Biochemist: The target is a DUF1330 domain-containing protein from Pseudomonadota: MPVLNFSYATIKDSAAFQDYVRKAAELMQNHNIETVVRGTYRTTLRGNEKIRHVTAVFRYPDLENALRFYNSSAYRDLIPLRDAACEMEIQFYDE

The starting antibody Fv is: VH: QVQLVQSGAEVKKPGSSVKVSCKASGGSISYSIVSWVRQAPGQGLEYLGYIIPEFDLTNYNEKFKGRVTITADKSTSTAYMELSSLRSEDTAVYYCAREPLLLFPPVTNENVWGQGTMVTVSS VL: DVVMTQSPLSLPVTLGQPASISCRSSQSLVDPYGDTHLNWFQQRPGQSPRRLIYKVSNRDSGVPDRFSGSGSGTDFTLKISRVEAEDVGVYYCMQDLNFRWTFGQGTKLEIK

Predicted complex (target, then binder):
């Protein structure tokens, strides 16, 4: 069944991060990956404060489809850029 | 260098079950795809299914769905394949194979096979 | 269901000569992200299978450069530029488009 991918990033290099986001979004286009929401950190009600922090949520048809994206040669080529640009957490939830 | 060592040969009666183990050494099955394949005497390779232990994700060849169960124990770096309701045509060498998930660099794209386990089903 | 069809099924070759094995899939092996999920395996007599080639043309570590893969979509070829005695065995193409595997029937390579 559908899987939600929650991504959270603490940005280290804003220009590199914008480049990563653009390239990752291009890779996702026309592949049954839905961008549910993107957000920029505003404040914390309870828990730890964040600095230079963004979130995105994507929907995949199932977990295998999500793994196919992240395990692809095209995505793996973006990993050095991603790691230079931010510290990212990537989580999967059943919808 | 990851190596896969499988359990020893087994002789089984029709209607029983067999459980073959596949232990990784020199590495682990964490963040891995472990697949199972069999080869009947003189025949080609036939896929049974896979497990990705990190996500508790399994998939089985429809031909064997309902008879095959694939599990893993990350603490012992061991995968298991159990085949139930055995028939004489299940006589084969059973192999495990491991590939890493390439999600985290640096990871070498290695495809490693166990030595095989002969399972003989006879009355 | 993806069906993998190899030809020839038996391939006698003179030592030192080239060999070529064809593999056809019943559907495209190209995934949404541009990877083509076609692999070649070798099984020497009495041994476990060994992957030679992944994603059409990439040789695994330790595989001699006399082995090469090519093809696209549904039609693929494994070539051995100069067959050596150690190349005797059965060769399988395999698809793993959705992490699930399908093997061809195998091609038995023998030295004449």
């Amino acid at each position: 069944m559908p899987v939600l991918n929650f991504s959270y990033a603490t940005i280290k290099d804003s220009a590199a991060f914008q480049d990563y986001v653009r390239k990752a979004a291009e890779l996702m286009q026309n592949h049954n990956i839905e961008t549910v929401v993107r957000g920029t950190y505003r404040t914390t009600l309870r828990g730890n404060e964040k600095i230079r922090h963004v979130t995105a949520v994507f929907r995949y048809p199932d977990l295998e489809n999500a793994l196919r994206f992240y395990n692809s040669s095209a995505y793996r080529d973006l990993i050095p850029l991603r790691d230079a640009a931010c510290e990212m957490e990537i989580q999967f939830y059943d919808e | 260098q990851v190596q896969l060592v499988q359990s020893g040969a087994e002789v089984k009666k029709p209607g029983s079950s067999v459980k073959v183990s596949c232990k990784a050494s020199g590495g682990s099955i964490s963040y891995s795809i472990v697949s199972w394949v069999r080869q009947a005497p003189g025949q080609g390779l036939e896929y049974l299914g896979y497990i990705i232990p990190e996500f508790d994700l399994t998939n089985y060849n429809e031909k064997f769905k309902g008879r095959v169960t694939i599990t893993a124990d990350k603490s012992t770096s061991t995968a298991y394949m159990e085949l139930s309701s055995l028939r004489s045509e299940d006589t084969a060498v059973y192999y495990c194979a491991r590939e890493p998930l390439l999600l985290f660099p640096p990871v070498t794209n290695e495809n490693v096979w166990g030595q095989g386990t002969m399972v003989t089903v006879s009355s | 269901d993806v069906v993998m069809t190899q030809s020839p099924l038996s391939l006698p070759v003179t030592l030192g000569q080239p060999a070529s094995i064809s593999c056809r899939s019943s559907q495209s092996l190209v995934d949404p992200y541009g990877d083509t999920h076609l692999n070649w395996f070798q099984q020497r007599p009495g041994q476990s299978p060994r992957r030679l080639i992944y994603k059409v043309s990439n040789r695994d570590s330790g595989v001699p450069d006399r082995f090469s893969g090519s093809g696209s979509g549904t039609d693929f070829t494994l070539k051995i530029s100069r067959v050596e005695a150690e190349d005797v065995g059965v060769y399988y193409c395999m698809q793993d488009l959705n992490f699930r595997w399908t093997f061809g029937q195998g091609t038995k390579l023998e030295i004449k």

Every structure and binding effect we discuss is computed rather than measured.

Numbering each chain sequentially, what do HC p.Asn59Lys and HC p.Leu102Tyr do together?

Structural biologist: They are predicted to be neutral, so the starting Fv remains the working design. HC Lys59 in CDR-H2 only grazes target Glu64. In CDR-H3, HC Tyr102 keeps leucine's backbone hydrogen bond to target Asn71 and its packing against Arg76, while taking over the Asn71 packing from HC Leu103.

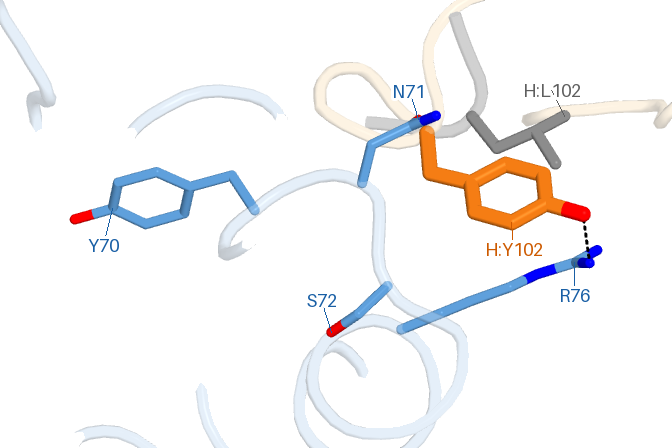
HC p.Leu102Tyr, with the old side chain gray, the new one orange, and target Tyr70, Asn71, Ser72 and Arg76 blue. Each close-up shows one of several predicted models, with close polar atoms joined by dashes; the description keeps to bonds found in a majority of the models.

Biochemist: What about HC p.Pro105Tyr?

Structural biologist: Predicted affinity increases, and this becomes the working design. Like proline, the CDR-H3 tyrosine rests against target Ile79, while nearby HC Leu103 gains a backbone hydrogen bond to target Asn71. Removing proline's constraint may let the loop settle better.

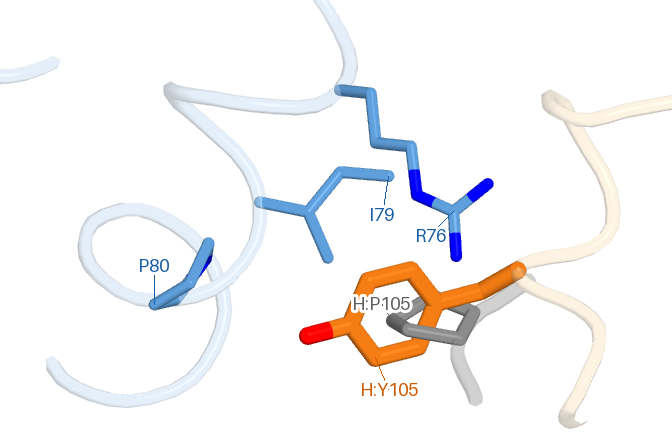
HC p.Pro105Tyr with target Arg76, Ile79 and Pro80.

Biochemist: And LC p.Asn98Asp, in CDR-L3?

Structural biologist: Computed binding goes down, so asparagine stays. Its hydrogen bond to target Arg68 becomes a salt bridge, but HC Leu103 loses its hold on target Asn71, and HC Tyr105 leaves target Ile79. Those losses may outweigh the new charge pair.

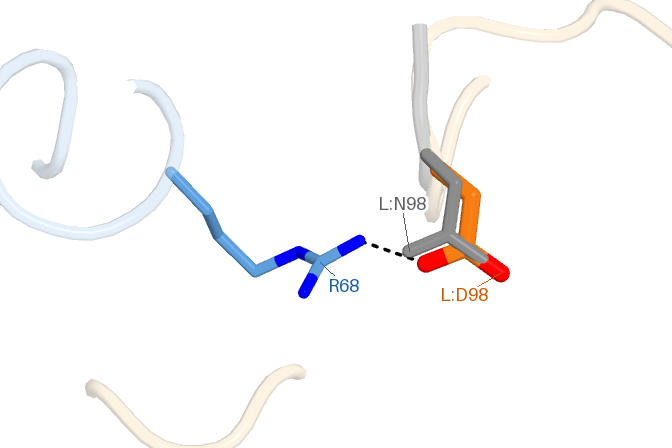
LC p.Asn98Asp with target Arg68.

Biochemist: How does HC p.Leu57Asn fare with LC p.Phe99Val?

Structural biologist: The predicted effect is strongly negative, and both are dropped. HC Leu57 normally covers target Leu63, and LC Phe99 lies against target Leu67 and Arg68. The variant cannot be placed reliably, so lost hydrophobic coverage is only a plausible explanation.

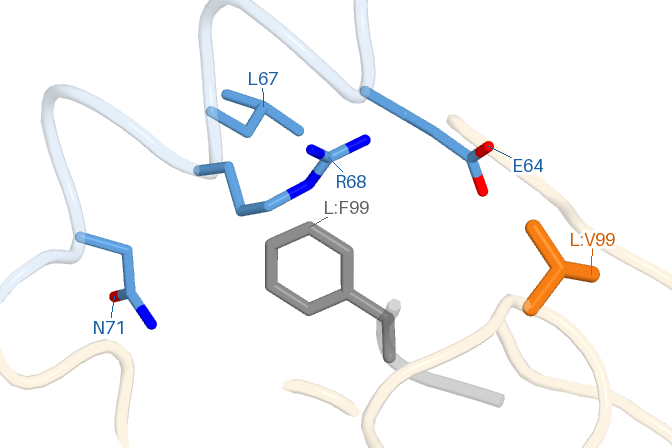
LC p.Phe99Val overlaid on the earlier design's pose, with target Glu64, Leu67, Arg68 and Asn71.

Biochemist: What about HC p.Glu99Val with LC p.Asn98Asp?

Structural biologist: Predicted affinity decreases, and neither is kept. HC position 99 in CDR-H3 has no stable target contact either way. LC Asp98 merely brushes target Arg68, without asparagine's hydrogen bond, and LC Arg100 loses its salt bridge to target Glu64.

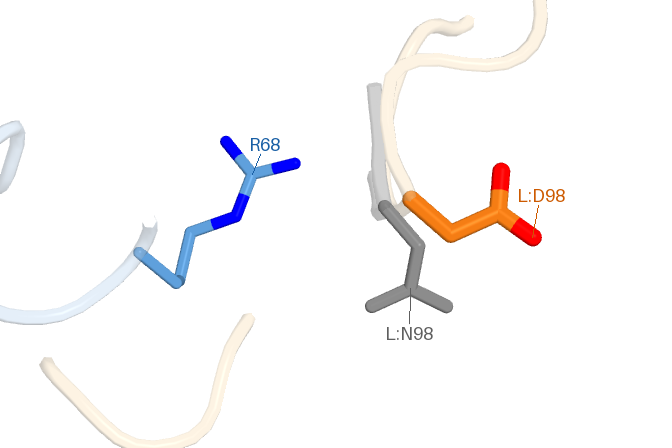
LC p.Asn98Asp beside target Arg68.

Biochemist: What does LC p.Tyr33Asp do in CDR-L1?

Structural biologist: It is predicted to be deleterious, so tyrosine stays. The ring nestles among target Leu27, His31, Arg68, Phe69 and Ser72. Aspartate hydrogen-bonds to target His31 and touches Ala74, but is probably too small and polar to cover that surface.

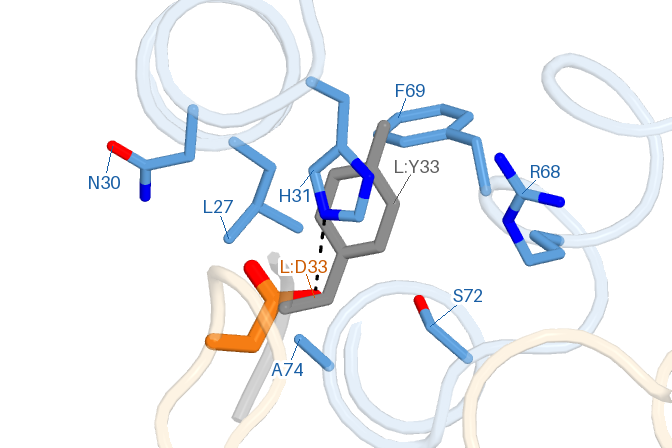
LC p.Tyr33Asp with target Leu27, His31, Arg68, Phe69, Ser72 and Ala74.

Biochemist: And HC p.Phe104Glu with LC p.Asn98Asp?

Structural biologist: Computed binding is about unchanged, and the working design stands. Where phenylalanine has no lasting contact, HC Glu104 forms a salt bridge with target Arg82, though near the like-charged Asp83. LC Asp98 again lacks the hydrogen bond to target Arg68, so a gain and a loss may cancel.

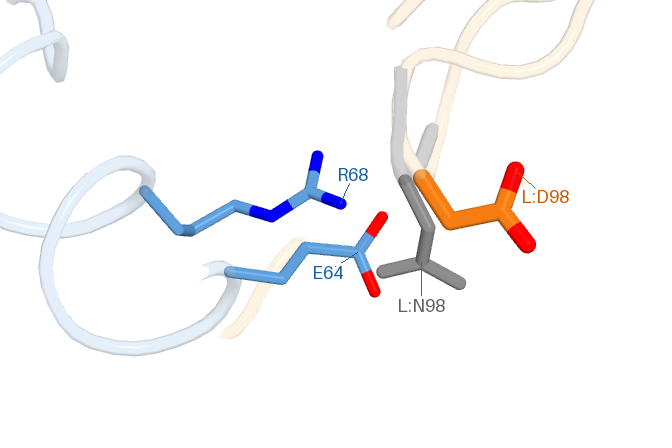
LC p.Asn98Asp with target Glu64 and Arg68.

Biochemist: What happens with HC p.Leu102Lys?

Structural biologist: The predicted effect is negative, so leucine remains. Lysine keeps the backbone bond to target Asn71 but stops packing against Arg76, perhaps because their positive charges repel. Neighbouring HC Leu103 and HC Tyr105 also lose contact with target Asn71 and Ile79, respectively.

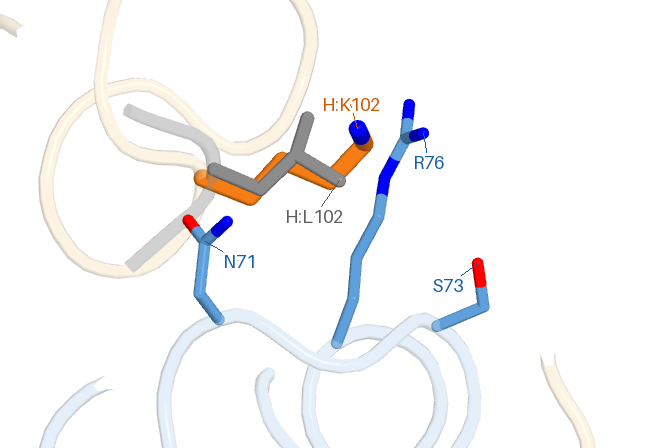
HC p.Leu102Lys with target Asn71, Ser73 and Arg76.

Biochemist: How about LC p.Leu97Gln and LC p.Phe99Tyr, both in CDR-L3?

Structural biologist: The pair is predicted to be neutral and is not adopted. LC Gln97 turns a glancing contact with target Arg68 into a backbone hydrogen bond. LC Tyr99 retains the packing on target Leu67 and Arg68 and adds Glu64, suggesting that either aromatic ring suits this helix.

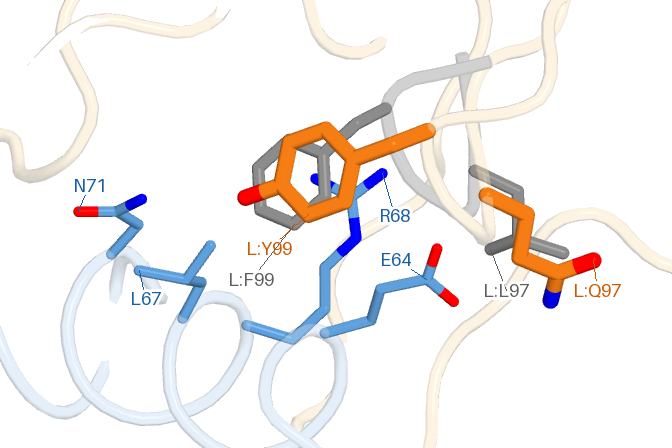
LC p.Phe99Tyr and LC p.Leu97Gln with target Glu64, Leu67, Arg68 and Asn71.

Biochemist: And HC p.Leu102Phe with LC p.Tyr33Phe?

Structural biologist: Computed binding goes down, and both are discarded. LC Phe33 touches the same residues as tyrosine, whereas HC Phe102 loses the backbone bond to target Asn71 and the packing against Arg76. That points toward the HC mutation, but this variant cannot separate the two.

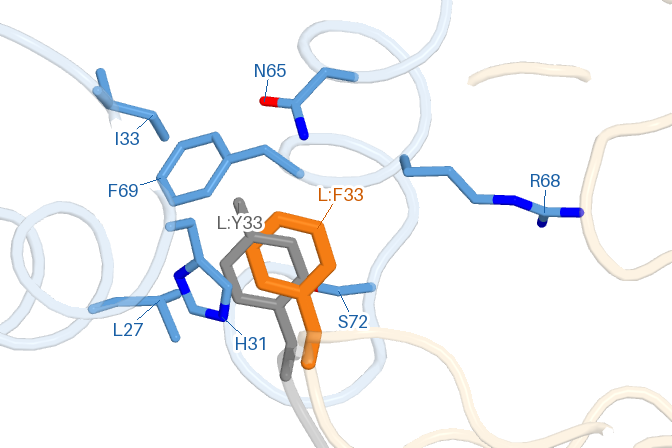
LC p.Tyr33Phe with target Leu27, His31, Arg68, Phe69 and Ser72.

Biochemist: What do HC p.Phe104Glu and HC p.Pro106Lys do together?

Structural biologist: Predicted affinity increases, and both enter the working design. HC Glu104 again pairs with target Arg82, near Asp83. HC Lys106 gives up proline's faint touch on target Arg76, but HC Glu104, Tyr105 and Val107 all gain backbone hydrogen bonds to that arginine. HC Tyr105 also reaches target Pro80, while HC Leu103 releases target Asn71. Replacing proline may allow the loop to rearrange, though neither mutation is tested alone.

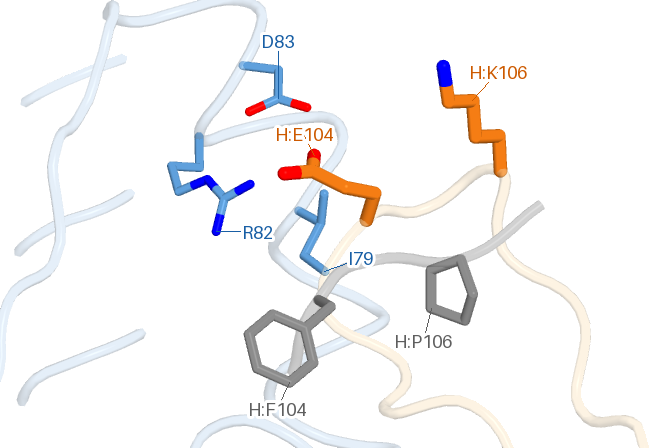
HC p.Phe104Glu and HC p.Pro106Lys, with the old binder overlaid on the new pose, beside target Ile79, Arg82 and Asp83.

Biochemist: What about LC p.Pro32Glu, in CDR-L1?

Structural biologist: The predicted effect is neutral, so it is not kept. Proline's packing and backbone hydrogen bond with target His31 give way to a salt bridge with target Arg68, apparently an even trade.

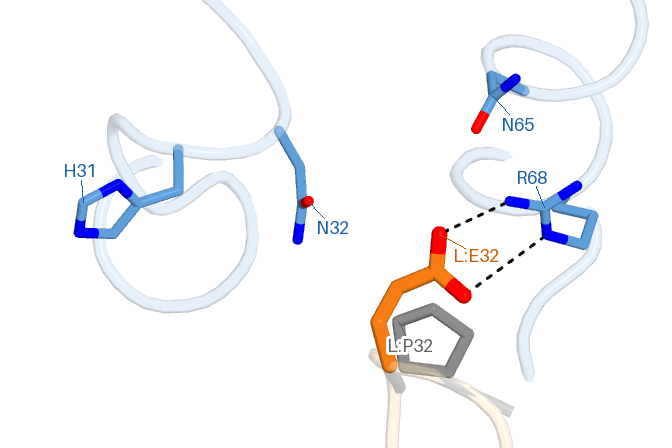
LC p.Pro32Glu with target His31, Asn32, Asn65 and Arg68.

Biochemist: And HC p.Leu101Gln, in CDR-H3?

Structural biologist: Computed binding goes down sharply, and leucine stays. Leucine only skims target Asn71, whereas glutamine makes a backbone hydrogen bond to it. Meanwhile HC Leu102 loses its own bond there and replaces HC Phe55 against target Leu67. These exchanges do not readily explain so large a drop.

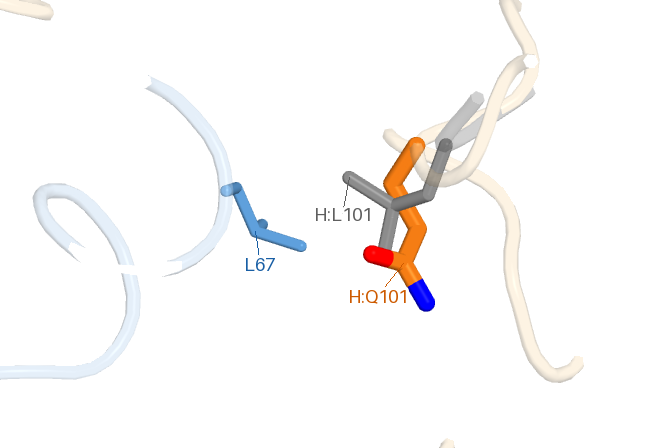
HC p.Leu101Gln, with the old binder overlaid on the new pose, beside target Leu67.

Biochemist: How does HC p.Glu54Gln fare with LC p.Pro32Ser?

Structural biologist: The pair is predicted to be beneficial and joins the working design. LC Ser32 preserves proline's packing and backbone bond with target His31 and adds another hydrogen bond to it, as a small hydroxyl side chain can. HC position 54 in CDR-H2 makes no persistent contact before or after, but removing its charge could still contribute.

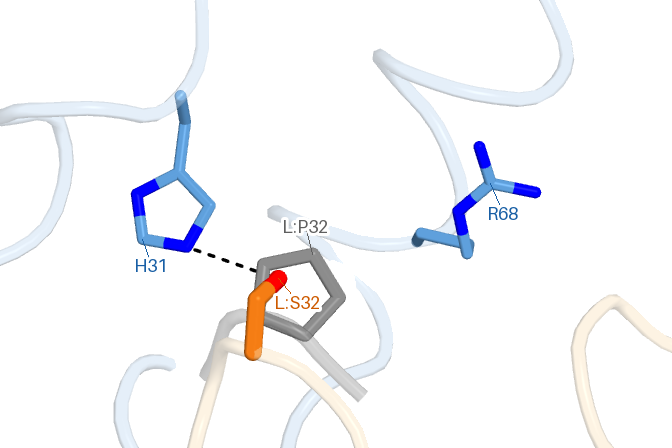
LC p.Pro32Ser with target His31 and Arg68.

Biochemist: What about LC p.Ser32Thr with LC p.Asp35Asn?

Structural biologist: Predicted affinity decreases greatly, so neither is retained. LC Thr32 keeps a hydrogen bond to target His31 but loses the packing and backbone bond. LC Asp35 hydrogen-bonds to both the backbone and side chain of target Ser73, which asparagine hardly reaches. CDR-L1 seems to need a precise fit, although either mutation could be responsible.

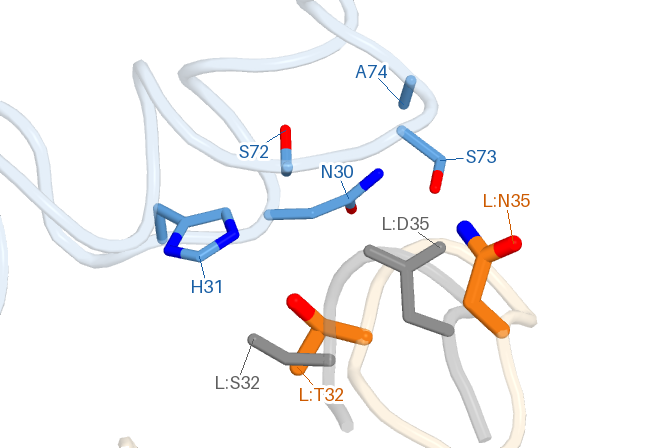
LC p.Ser32Thr and LC p.Asp35Asn with target Asn30, His31, Ser72, Ser73 and Ala74.

Biochemist: And HC p.Tyr50Lys with HC p.Leu103Lys?

Structural biologist: This variant is predicted to be deleterious and is set aside. HC Lys50 in CDR-H2 loses tyrosine's hydrogen bond to target Glu64 and forms no salt bridge in return. HC Lys103 replaces leucine's marginal contacts with backbone bonds to target Asn71 and Arg76, but HC Leu102 loses its Asn71 bond. The gains apparently fail to cover the losses.

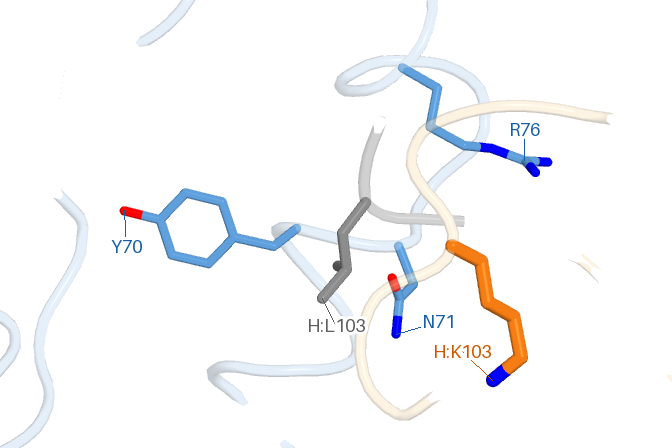
HC p.Leu103Lys with target Tyr70, Asn71 and Arg76.

Biochemist: What do HC p.Leu102Gln and HC p.Tyr105Trp do?

Structural biologist: Computed binding holds about level, leaving the working design as it is. HC Gln102 keeps the backbone bond to target Asn71. HC Trp105 keeps the backbone bond to target Arg76 and the contact with Pro80, while shifting its other packing from Ile79 to Arg76.

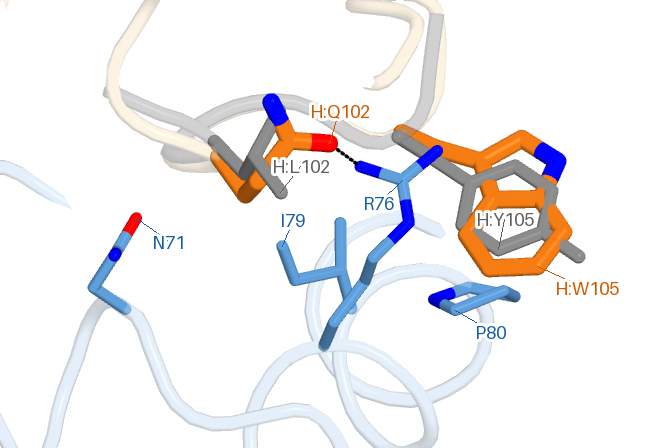
HC p.Tyr105Trp and HC p.Leu102Gln with target Asn71, Arg76, Ile79 and Pro80.

Biochemist: Which design is best overall?

Structural biologist: The one carrying HC p.Glu54Gln, HC p.Phe104Glu, HC p.Pro105Tyr, HC p.Pro106Lys and LC p.Pro32Ser. Its predicted binding is far better than the starting Fv's, and its interface is modelled with confidence.

Its sequence is: VH: QVQLVQSGAEVKKPGSSVKVSCKASGGSISYSIVSWVRQAPGQGLEYLGYIIPQFDLTNYNEKFKGRVTITADKSTSTAYMELSSLRSEDTAVYYCAREPLLLEYKVTNENVWGQGTMVTVSS VL: DVVMTQSPLSLPVTLGQPASISCRSSQSLVDSYGDTHLNWFQQRPGQSPRRLIYKVSNRDSGVPDRFSGSGSGTDFTLKISRVEAEDVGVYYCMQDLNFRWTFGQGTKLEIK

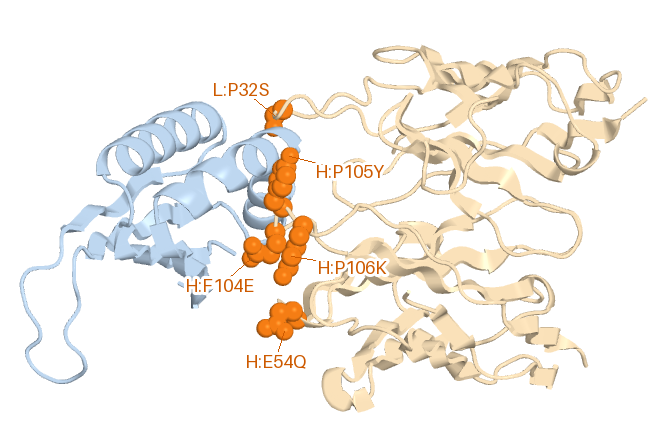
The final complex, with the target pale blue, the binder pale orange, and side chains that differ from the start as orange spheres.

Biochemist: So what does this target want from a binder?

Structural biologist: The predictions favor hydrophobic coverage of the target helix around Leu63 and Leu67, supplied by HC Phe55, HC Leu57 and an aromatic residue at LC 99. Polar partners flank that patch: HC Tyr50 and LC Arg100 for target Glu64, and neutral LC Asn98 for target Arg68.

In CDR-L1, they favor serine at LC 32 against target His31, a broad tyrosine ring at LC 33, and aspartate at LC 35 for target Ser73. In CDR-H3, they favor leucine at HC 101, an aromatic residue at HC 105 near target Pro80, and glutamate at HC 104 facing target Arg82, together with lysine replacing proline at HC 106. Backbone hydrogen bonds to target Asn71 and Arg76 anchor that loop.

They disfavor lysine at HC 102, glutamine at HC 101, aspartate at LC 33 or LC 98, and variants that strip away the hydrophobic coverage. A new salt bridge or hydrogen bond does not by itself raise predicted affinity, so weigh it against the contacts it displaces.